Side-chain substitutions in a minibinder against a Caldisphaera protease

The target is a putative metal-dependent protease of the PAD1/JAB1 superfamily from Caldisphaera, or possibly one domain of it.

Target sequence: MKIVLGNLSIFLNLLLKFEEESAGLLIGSTKDDIIYPIIAMPVENVLKSRVEFLANPYDMVVGHMVAENYKLSVVSLYHTHPYGMPIPSNKDINGMKMWPIPWIIISRKGIRAWILKEDDKPIELELS

Starting binder sequence: PRLVPLFVNDPDGDLIVIARDPFGNPFDPDTPLTDDDVEAVVDFLVEDFGIDEDDIFVDEQNRRSGVVVVRVRFN

Here is the predicted structure of the unmutated complex.
Amino acid sequence: MKIVLGNLSIFLNLLLKFEEESAGLLIGSTKDDIIYPIIAMPVENVLKSRVEFLANPYDMVVGHMVAENYKLSVVSLYHTHPYGMPIPSNKDINGMKMWPIPWIIISRKGIRAWILKEDDKPIELELS
Amino acid sequence: PRLVPLFVNDPDGDLIVIARDPFGNPFDPDTPLTDDDVEAVVDFLVEDFGIDEDDIFVDEQNRRSGVVVVRVRFN
């Protein structure tokens, strides 16, 4: 399994201009075990809590409805670490247990993709 | 919000923002999107993303399709 961001990486890097964490959904397609994100849908962190913004089921429902309108699917979650590494934190791992699809983490050190396996250990995915 | 912004990059790297009904409700072609709908999208990009209003270009043709489409050019 690998992820091809293409030009969407330009939008993801733009998010680094914010000092607070940004988060959202990527909507796209999967073909031959390759994930093609096409659309980014930012989500608002109303409580400004790192734990709560990606656990909100309402945003996931909206994301699925938007995806269905384009005959696509929600293929990954993303968020930024503005001052950190593009590596999942313990809080990220707890969120990944709830939403066990690929997670893309953006930092000034790079963009890296992760998926949680059955032993709750994140495995890095190939990302281009 | 009435419309949710979706972000796509074109091959030249410009940001394309497509704002539409978040629940997929059918668009009524006899009731096109208003200037207030467009302004809300532009204001969101300016206020929340810090994008220069002079870099935002509205595509007026898409109002009849129930979406607000804008292009953002970056230097």
């Amino acid at each position: 399994m690998k992820i091809v961001l293409g030009n969407l990486s330009i939008f993801l890097n733009l998010l680094l201009k914010f000092e607070e964490e940004s988060a959202g959904l990527l909507i796209g397609s999967t073909k031959d075990d390759i994930i093609y994100p096409i659309i980014a849908m930012p989500v608002e962190n109303v409580l400004k809590s790192r734990v709560e913004f990606l656990a909100n089921p309402y945003d996931m429902v909206v994301g699925h409805m938007v995806a269905e309108n384009y005959k696509l699917s929600v293929v990954s979650l993303y968020h930024t670490h503005p001052y950190g590494m593009p590596i999942p934190s313990n809080k990220d791992i707890n969120g990944m247990k709830m939403w066990p699809i690929p997670w893309i983490i953006i930092s000034r050190k790079g963009i890296r993709a992760w998926i949680l396996k059955e032993d709750d250990k994140p495995i890095e995915l190939e990302l281009s | 919000p009435r419309l949710v912004p979706l972000f796509v990059n074109d091959p030249d790297g410009d940001l394309i923002v497509i704002a539409r009904d978040p629940f997929g409700n059918p668009f009524d072609p006899d009731t096109p999107l208003t200037d207030d709908d467009v302004e809300a999208v532009v204001d969101f990009l300016v206020e929340d993303f810090g994008i220069d209003e002079d870099d935002i270009f509205v595509d007026e043709q898409n109002r009849r399709s129930g979406v607000v489409v804008v292009r953002v050019r970056f230097n």

All structures and binding changes described here come from a computational model and have not been measured.

The first step makes the substitution L6G in the starting binder, which serves as the reference, and the predicted outcome is a loss of binding. In the reference, Leu6 projects from the binder's first strand and lies against the target's Ile39 and Met41, on a strand, and Val66 and Tyr70, on a helix. With glycine, the model cannot place the binder reliably. Glycine probably leaves this hydrophobic patch uncovered, and its flexibility may also loosen the strand. Leu6 is retained.

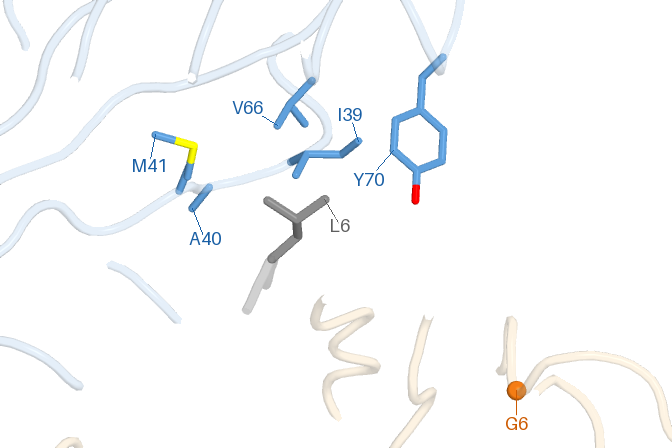
L6G laid onto the reference pose near target Ile39, Met41, Val66 and Tyr70, with the old side chain in gray, the new in orange and target residues in blue. The close-ups each come from a single predicted structure, whose polar contacts are dashed; the discussion ignores those that don't recur across predictions.

The next step pairs L6F with F7A, and predicted affinity declines from the reference. The binder's Phe7 ordinarily rests against the target's Phe11 and Pro42, while its backbone hydrogen-bonds to that of Ala40, as between paired strands. Alanine could keep that bond but offers little nonpolar surface, and a rigid ring at position 6 may not fit where leucine does. The variant has no dependable pose, and the loss cannot be assigned to either substitution alone. Both are discarded.

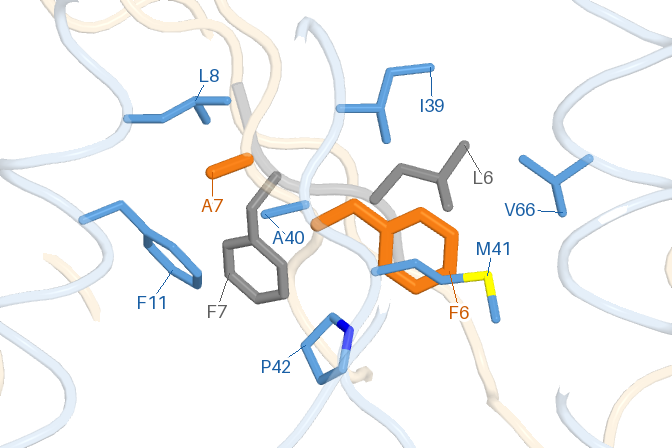
L6F and F7A, with target residues including Phe11, Ile39, Ala40, Met41 and Pro42.

The combination of G13K and F49Y seems, in the prediction, to do nothing to binding. Phe49, on the binder's first helix, lies against the target's Phe11, Leu15 and Phe18. Tyrosine preserves these contacts, as its similar ring would suggest, although a backbone hydrogen bond to the target's Lys17 disappears. On the second strand, Gly13 grazes the target's Asn7 and Ile10, and lysine grazes only Asn7. Elsewhere, the binder's Asn9 gains hydrogen bonds to the backbone of target Leu5 and Ile38. These changes bring no net advantage, and the reference stands.

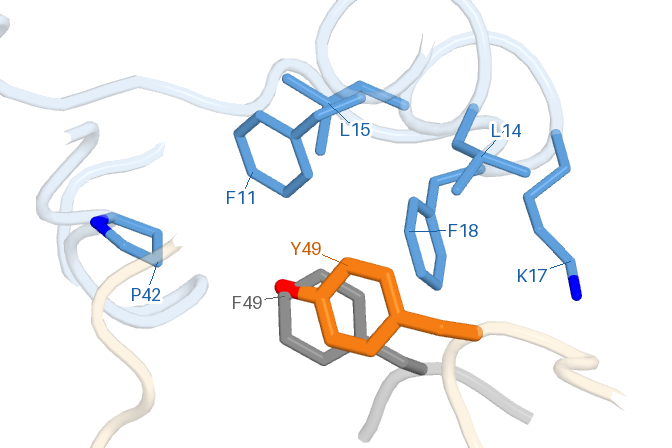
F49Y, with target residues including Phe11, Leu15, Lys17 and Phe18.

When introduced together, P22G and D48E impair predicted binding. The binder's Pro22, in a loop, brushes the target's helical Val62, Met65 and Val66, and its Asp48, in the first helix, brushes target Phe18. The variant's placement is too uncertain to show new contacts, and the slight original ones do little to explain the loss. Exchanging rigid proline for glycine may loosen the loop, but the longer acidic side chain could also be responsible. Neither is kept.

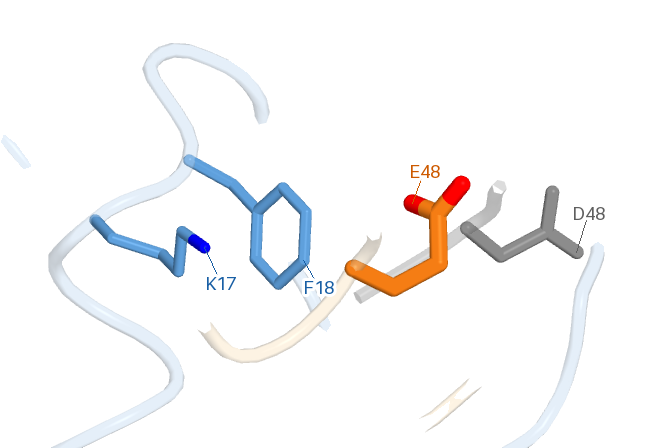
D48E, with target Lys17 and Phe18.

With L6F and L15Y, the binder is predicted to grip the target less well. Its Leu15, on the second strand, normally contacts the target's Phe11, so both substitutions put larger aromatic groups where leucine meets a nonpolar surface. Again no reliable pose emerges. Crowding at position 6 would fit both losses involving L6F, although that substitution is never tested alone. The reference is unchanged.

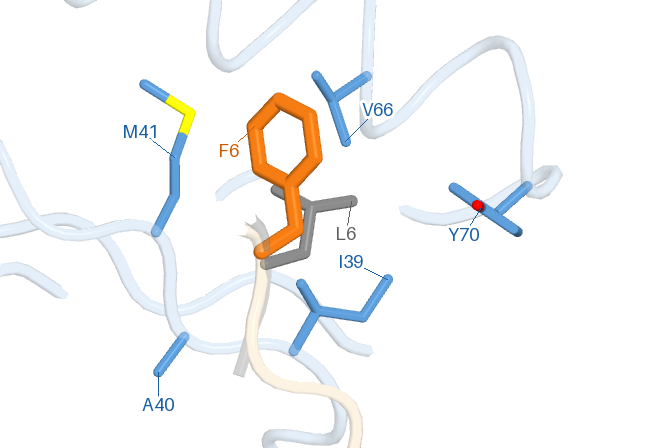
L6F, with target Ile39, Ala40, Met41, Val66 and Tyr70.

For D12Q with L15G, the predicted outcome is weaker engagement of the target. The binder's Asp12, in a loop, only skims the target's Asn7, whereas glycine at position 15 removes the side chain that meets target Phe11. The model finds no convincing arrangement for this variant. Losses with both tyrosine and glycine are consistent with a preference for a medium-sized aliphatic residue at position 15, though each comes with a second substitution. The pair is dropped.

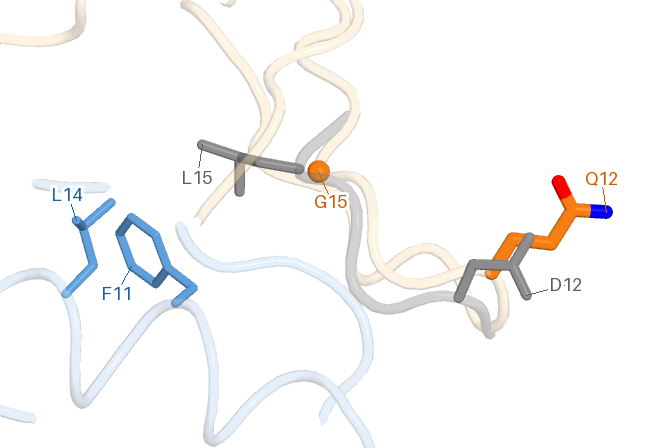
L15G and D12Q laid onto the reference pose, with target Phe11 and Leu14.

The single substitution F49V lowers predicted affinity relative to the reference. The ring that reaches the target's Phe11, Leu15 and Phe18 gives way to a short side chain, and the binder no longer settles into a well-defined position. Valine is hydrophobic, but it may lack the reach needed here, and its branching close to the backbone is poorly suited to a helix. Phe49 stays.

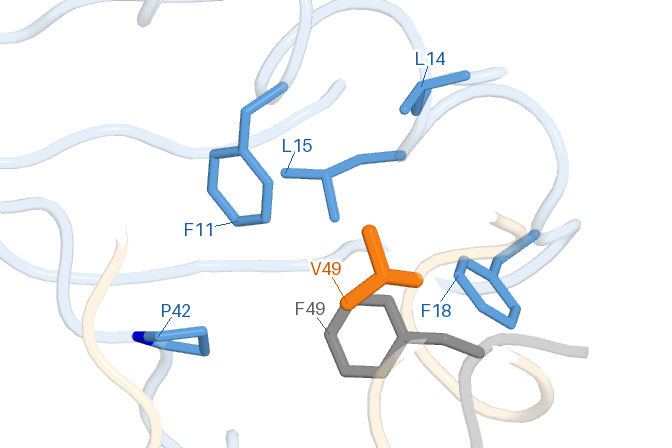
F49V, with target Phe11, Leu14, Leu15, Phe18 and Pro42.

Together, N9D and F49L seem to help predicted binding. Asn9, on the binder's first strand, simply rests against the target's Asn7. Aspartate hydrogen-bonds to both the side chain and the backbone of Asn7, contacts target Leu8, and pairs its own backbone with that of target Ile38. A carboxylate is a good acceptor for amide hydrogens, which plausibly suits this site.

Leu49 keeps only the Phe18 contact of its predecessor, but the pose shifts and other binder residues engage: Phe23 meets target Val62, Asp48 meets Phe18, and Ile51 meets Leu14. Leucine is longer than valine and better suited to a helix, which may be why it is tolerated. The two substitutions share the credit, and this variant becomes the reference.

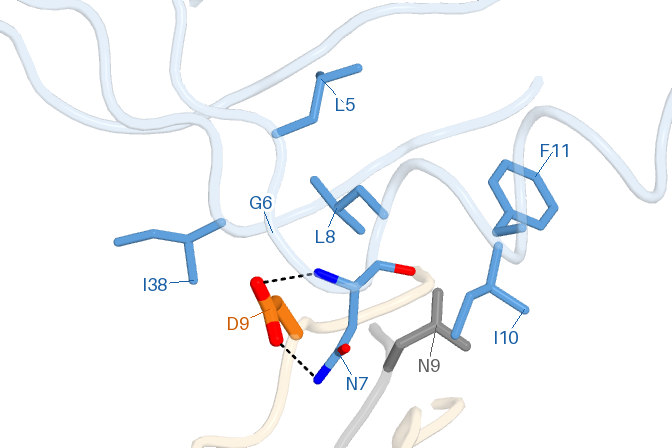
N9D, with target residues including Asn7, Leu8 and Ile38.

Introducing P5L and F27D improves predicted binding. Position 5, on the first strand, makes only glancing contact with the target's Ala40, Met41 and Pro42 as either proline or leucine, and loop position 27 has no persistent contact before or after. The new interactions arise elsewhere. The backbone of binder Gly13 hydrogen-bonds to target Asn7, while binder Pro26 and Phe44 reach target Asn69 and Phe18, respectively. The effect is presumably indirect, perhaps because replacing proline lets the strand take a more regular shape. Both substitutions enter the reference.

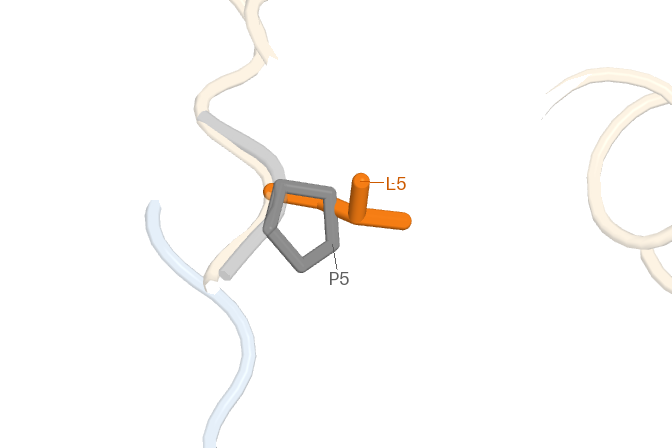
P5L, with no target residue close enough to be drawn.

With D12S and Q61D, the binder is expected to hold the target more tightly. Both positions lie in loops, and in the current pose neither keeps contact with the target before or after substitution. The only change at the interface is that binder Pro26 leaves target Asn69, so the contacts do not explain the gain. The pair is carried forward in the new reference.

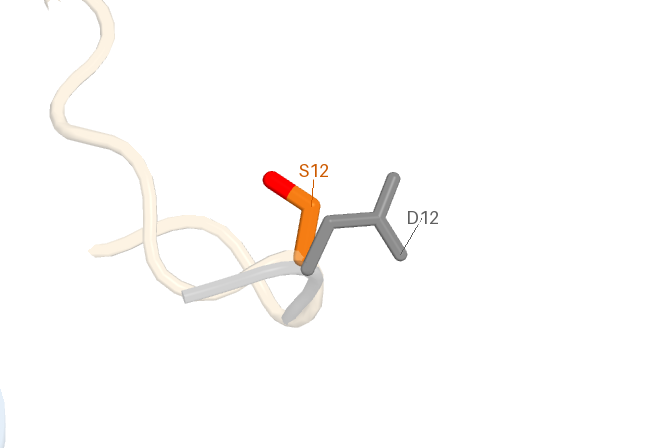
D12S, with no target residue near enough to be shown.

The outcome of P1M with R20N is a large predicted loss of binding. The binder's first residue stays clear of the target as either proline or methionine. Arg20, on the second strand, by now only brushes the target's Asn69 and Tyr70, and the shorter asparagine loses even that contact. So small a difference hardly accounts for the result, although removing a positive charge from an already acidic binder may contribute. The reference is retained.

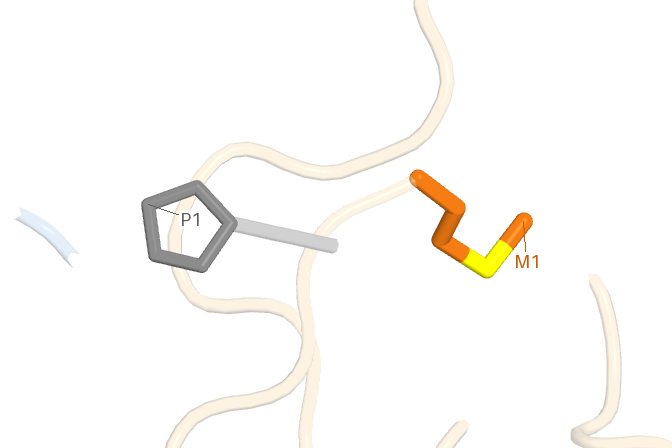
P1M, with the earlier binder laid onto the new pose and no target residue close enough to be drawn.

For V4E with V8L, predicted affinity falls far below the reference. Both lie on the first strand, and their own contacts look unchanged: position 4 still grazes the target's Val62, and position 8 still rests on its Ile39. However, binder Leu6 loses target Tyr70, and binder Pro22 and Phe23 lose Val62. A charge beside a nonpolar surface, or a longer side chain against Ile39, may pull the binder away from the target helix. Both valines remain.

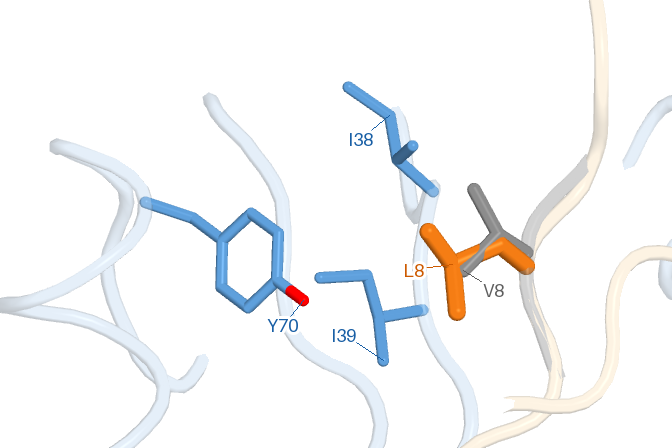
V8L, with target Ile38, Ile39 and Tyr70.

On its own, F74M appears to help binding in the model. This loop residue near the binder's C-terminus lies against the target's Ile10 both before and after. The new contacts form at the other end of the chain, where binder Arg2 settles against target Tyr58 and makes a salt bridge with Asp59. Flexible methionine may accommodate Ile10 more easily than a ring does, allowing a small adjustment across the interface. The gain belongs to this substitution, though its mechanism is inferred, and the variant becomes the reference.

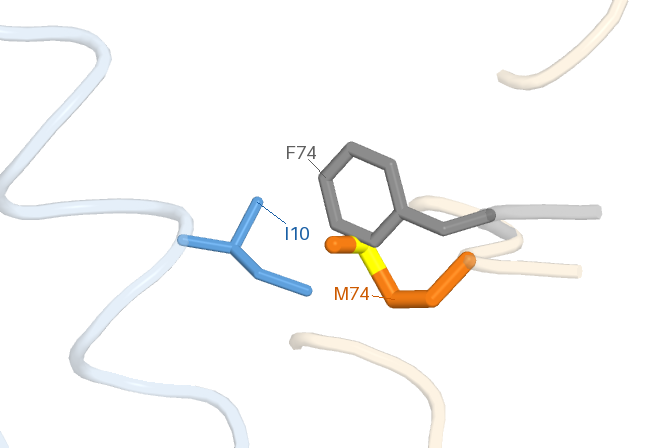
F74M, with target Ile10.

When made together, L5Y and L6V greatly impair predicted binding. Tyr5 skims the target's Ala40, Met41 and Pro42 much as leucine does. Val6 keeps Ile39, Met41 and Val66 but falls short of Tyr70. Binder Asp9 gains contact with target Ile38, yet binder Arg2 loses Tyr58, and Phe23 loses Val62 and Met65. As with the glycine and phenylalanine variants, the result suggests that leucine's size and shape suit position 6, though Tyr5 may share the blame. Neither substitution is adopted.

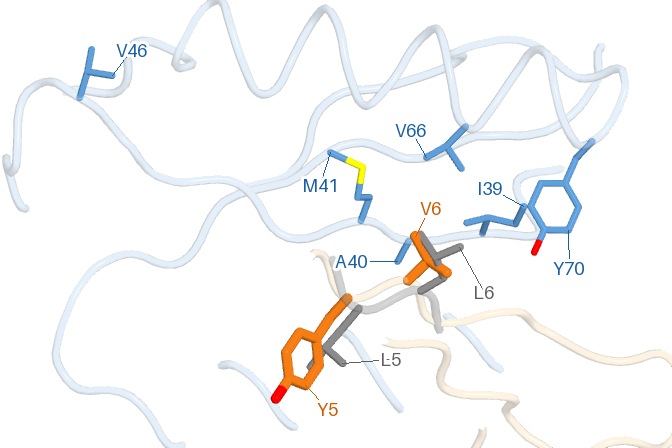
L6V and L5Y, with target residues including Ile39, Met41, Val66 and Tyr70.

With F44A and L49F, the binder's predicted grip on the target weakens. Both positions are on the first helix. Alanine gives up the contact of Phe44 with target Phe18. Position 49 also leaves Phe18, its restored ring keeping target Leu14 and adding Phe11, Leu15 and Pro42. Binder Asp9, Asp10 and Leu15 gain contacts too, but Arg2 loses its salt bridge, and Val4 and Val8 lose target Met41 and Ile39, respectively. Broader contact at one site thus seems not to repay the losses at Phe18 and along the strand. The reference stands.

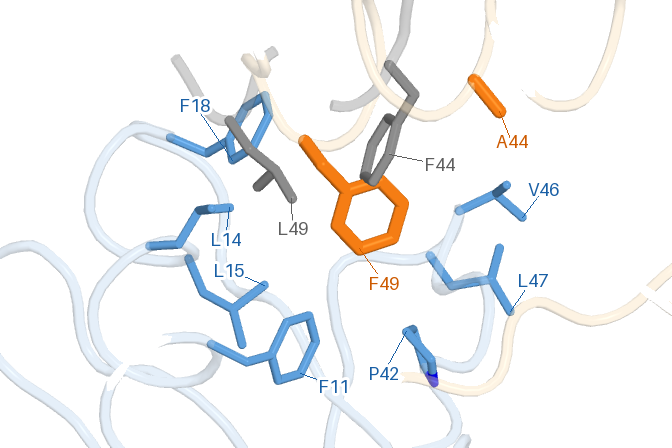
L49F and F44A, with target residues including Phe11, Leu14, Leu15, Phe18 and Pro42.

The predicted outcome of D14S is a large loss of engagement. Position 14, on the binder's second strand, has no lasting target contact as either aspartate or serine. Nevertheless, neighboring Gly13 loses its backbone hydrogen bond to target Asn7, and binder Arg2 parts from target Tyr58. Asp14 may therefore support the local shape of the binder, an indirect role that its contacts cannot confirm. It is retained.

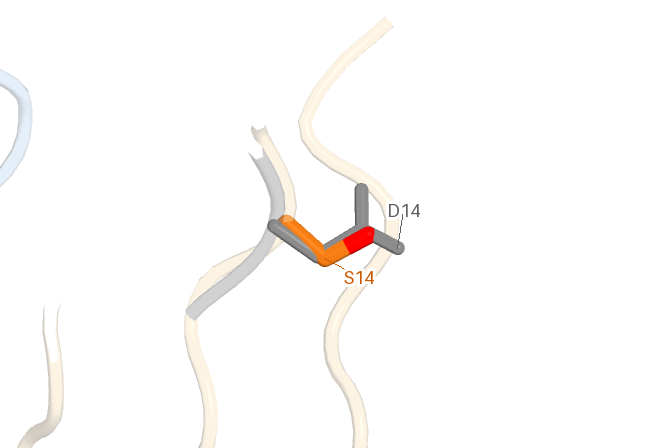
D14S, with no target residue close enough to be drawn.

The best design overall is the reference established by F74M. It carries P5L, N9D, D12S, F27D, F49L, Q61D and F74M, and is predicted to bind far better than the starting binder, with a confidently modelled interface.

Final binder sequence: PRLVLLFVDDPSGDLIVIARDPFGNPDDPDTPLTDDDVEAVVDFLVEDLGIDEDDIFVDEDNRRSGVVVVRVRMN

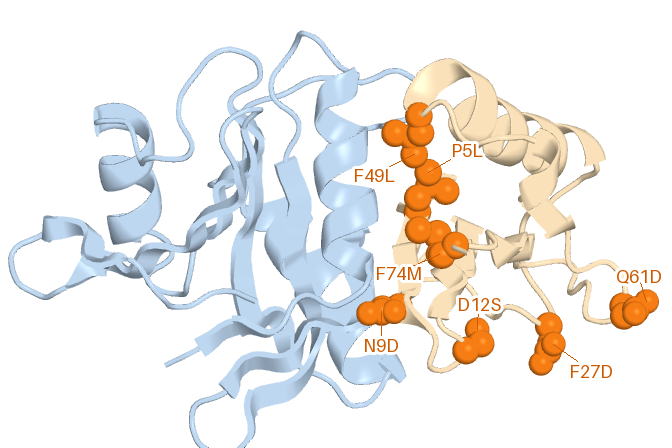
The whole final complex, with the target in pale blue, the binder in pale orange and the side chains that differ from the start as orange spheres.

For this target, the predictions favor a binder strand whose backbone pairs with target Ile38 and Ala40 and whose side chains cover the adjacent nonpolar surface. Leu6 spans the target's Ile39, Met41, Val66 and Tyr70, Phe7 meets Phe11 and Pro42, and the compact Val4 and Val8 meet Met41 and Ile39. Target Asn7 calls for hydrogen-bonding partners, supplied by Asp9 and the backbone of Gly13.

Around this strand, the favored binder presents hydrophobic Phe44, Leu49 and Ile51 to the target's Leu14 and Phe18, and a flexible Met74 to Ile10. Its Pro22 and Phe23 cover the helix bearing target Tyr58, Val62 and Met65, and a basic Arg2 pairs with target Asp59. The clearest substitutions to avoid are glycine at position 6, valine at 49 and serine at 14, the last despite its lack of direct contact. Paired substitutions also argue, less directly, against resizing Leu6, Val8 or Leu15, charging position 4, trimming Phe7 or Phe44, and replacing Arg20 or Pro22.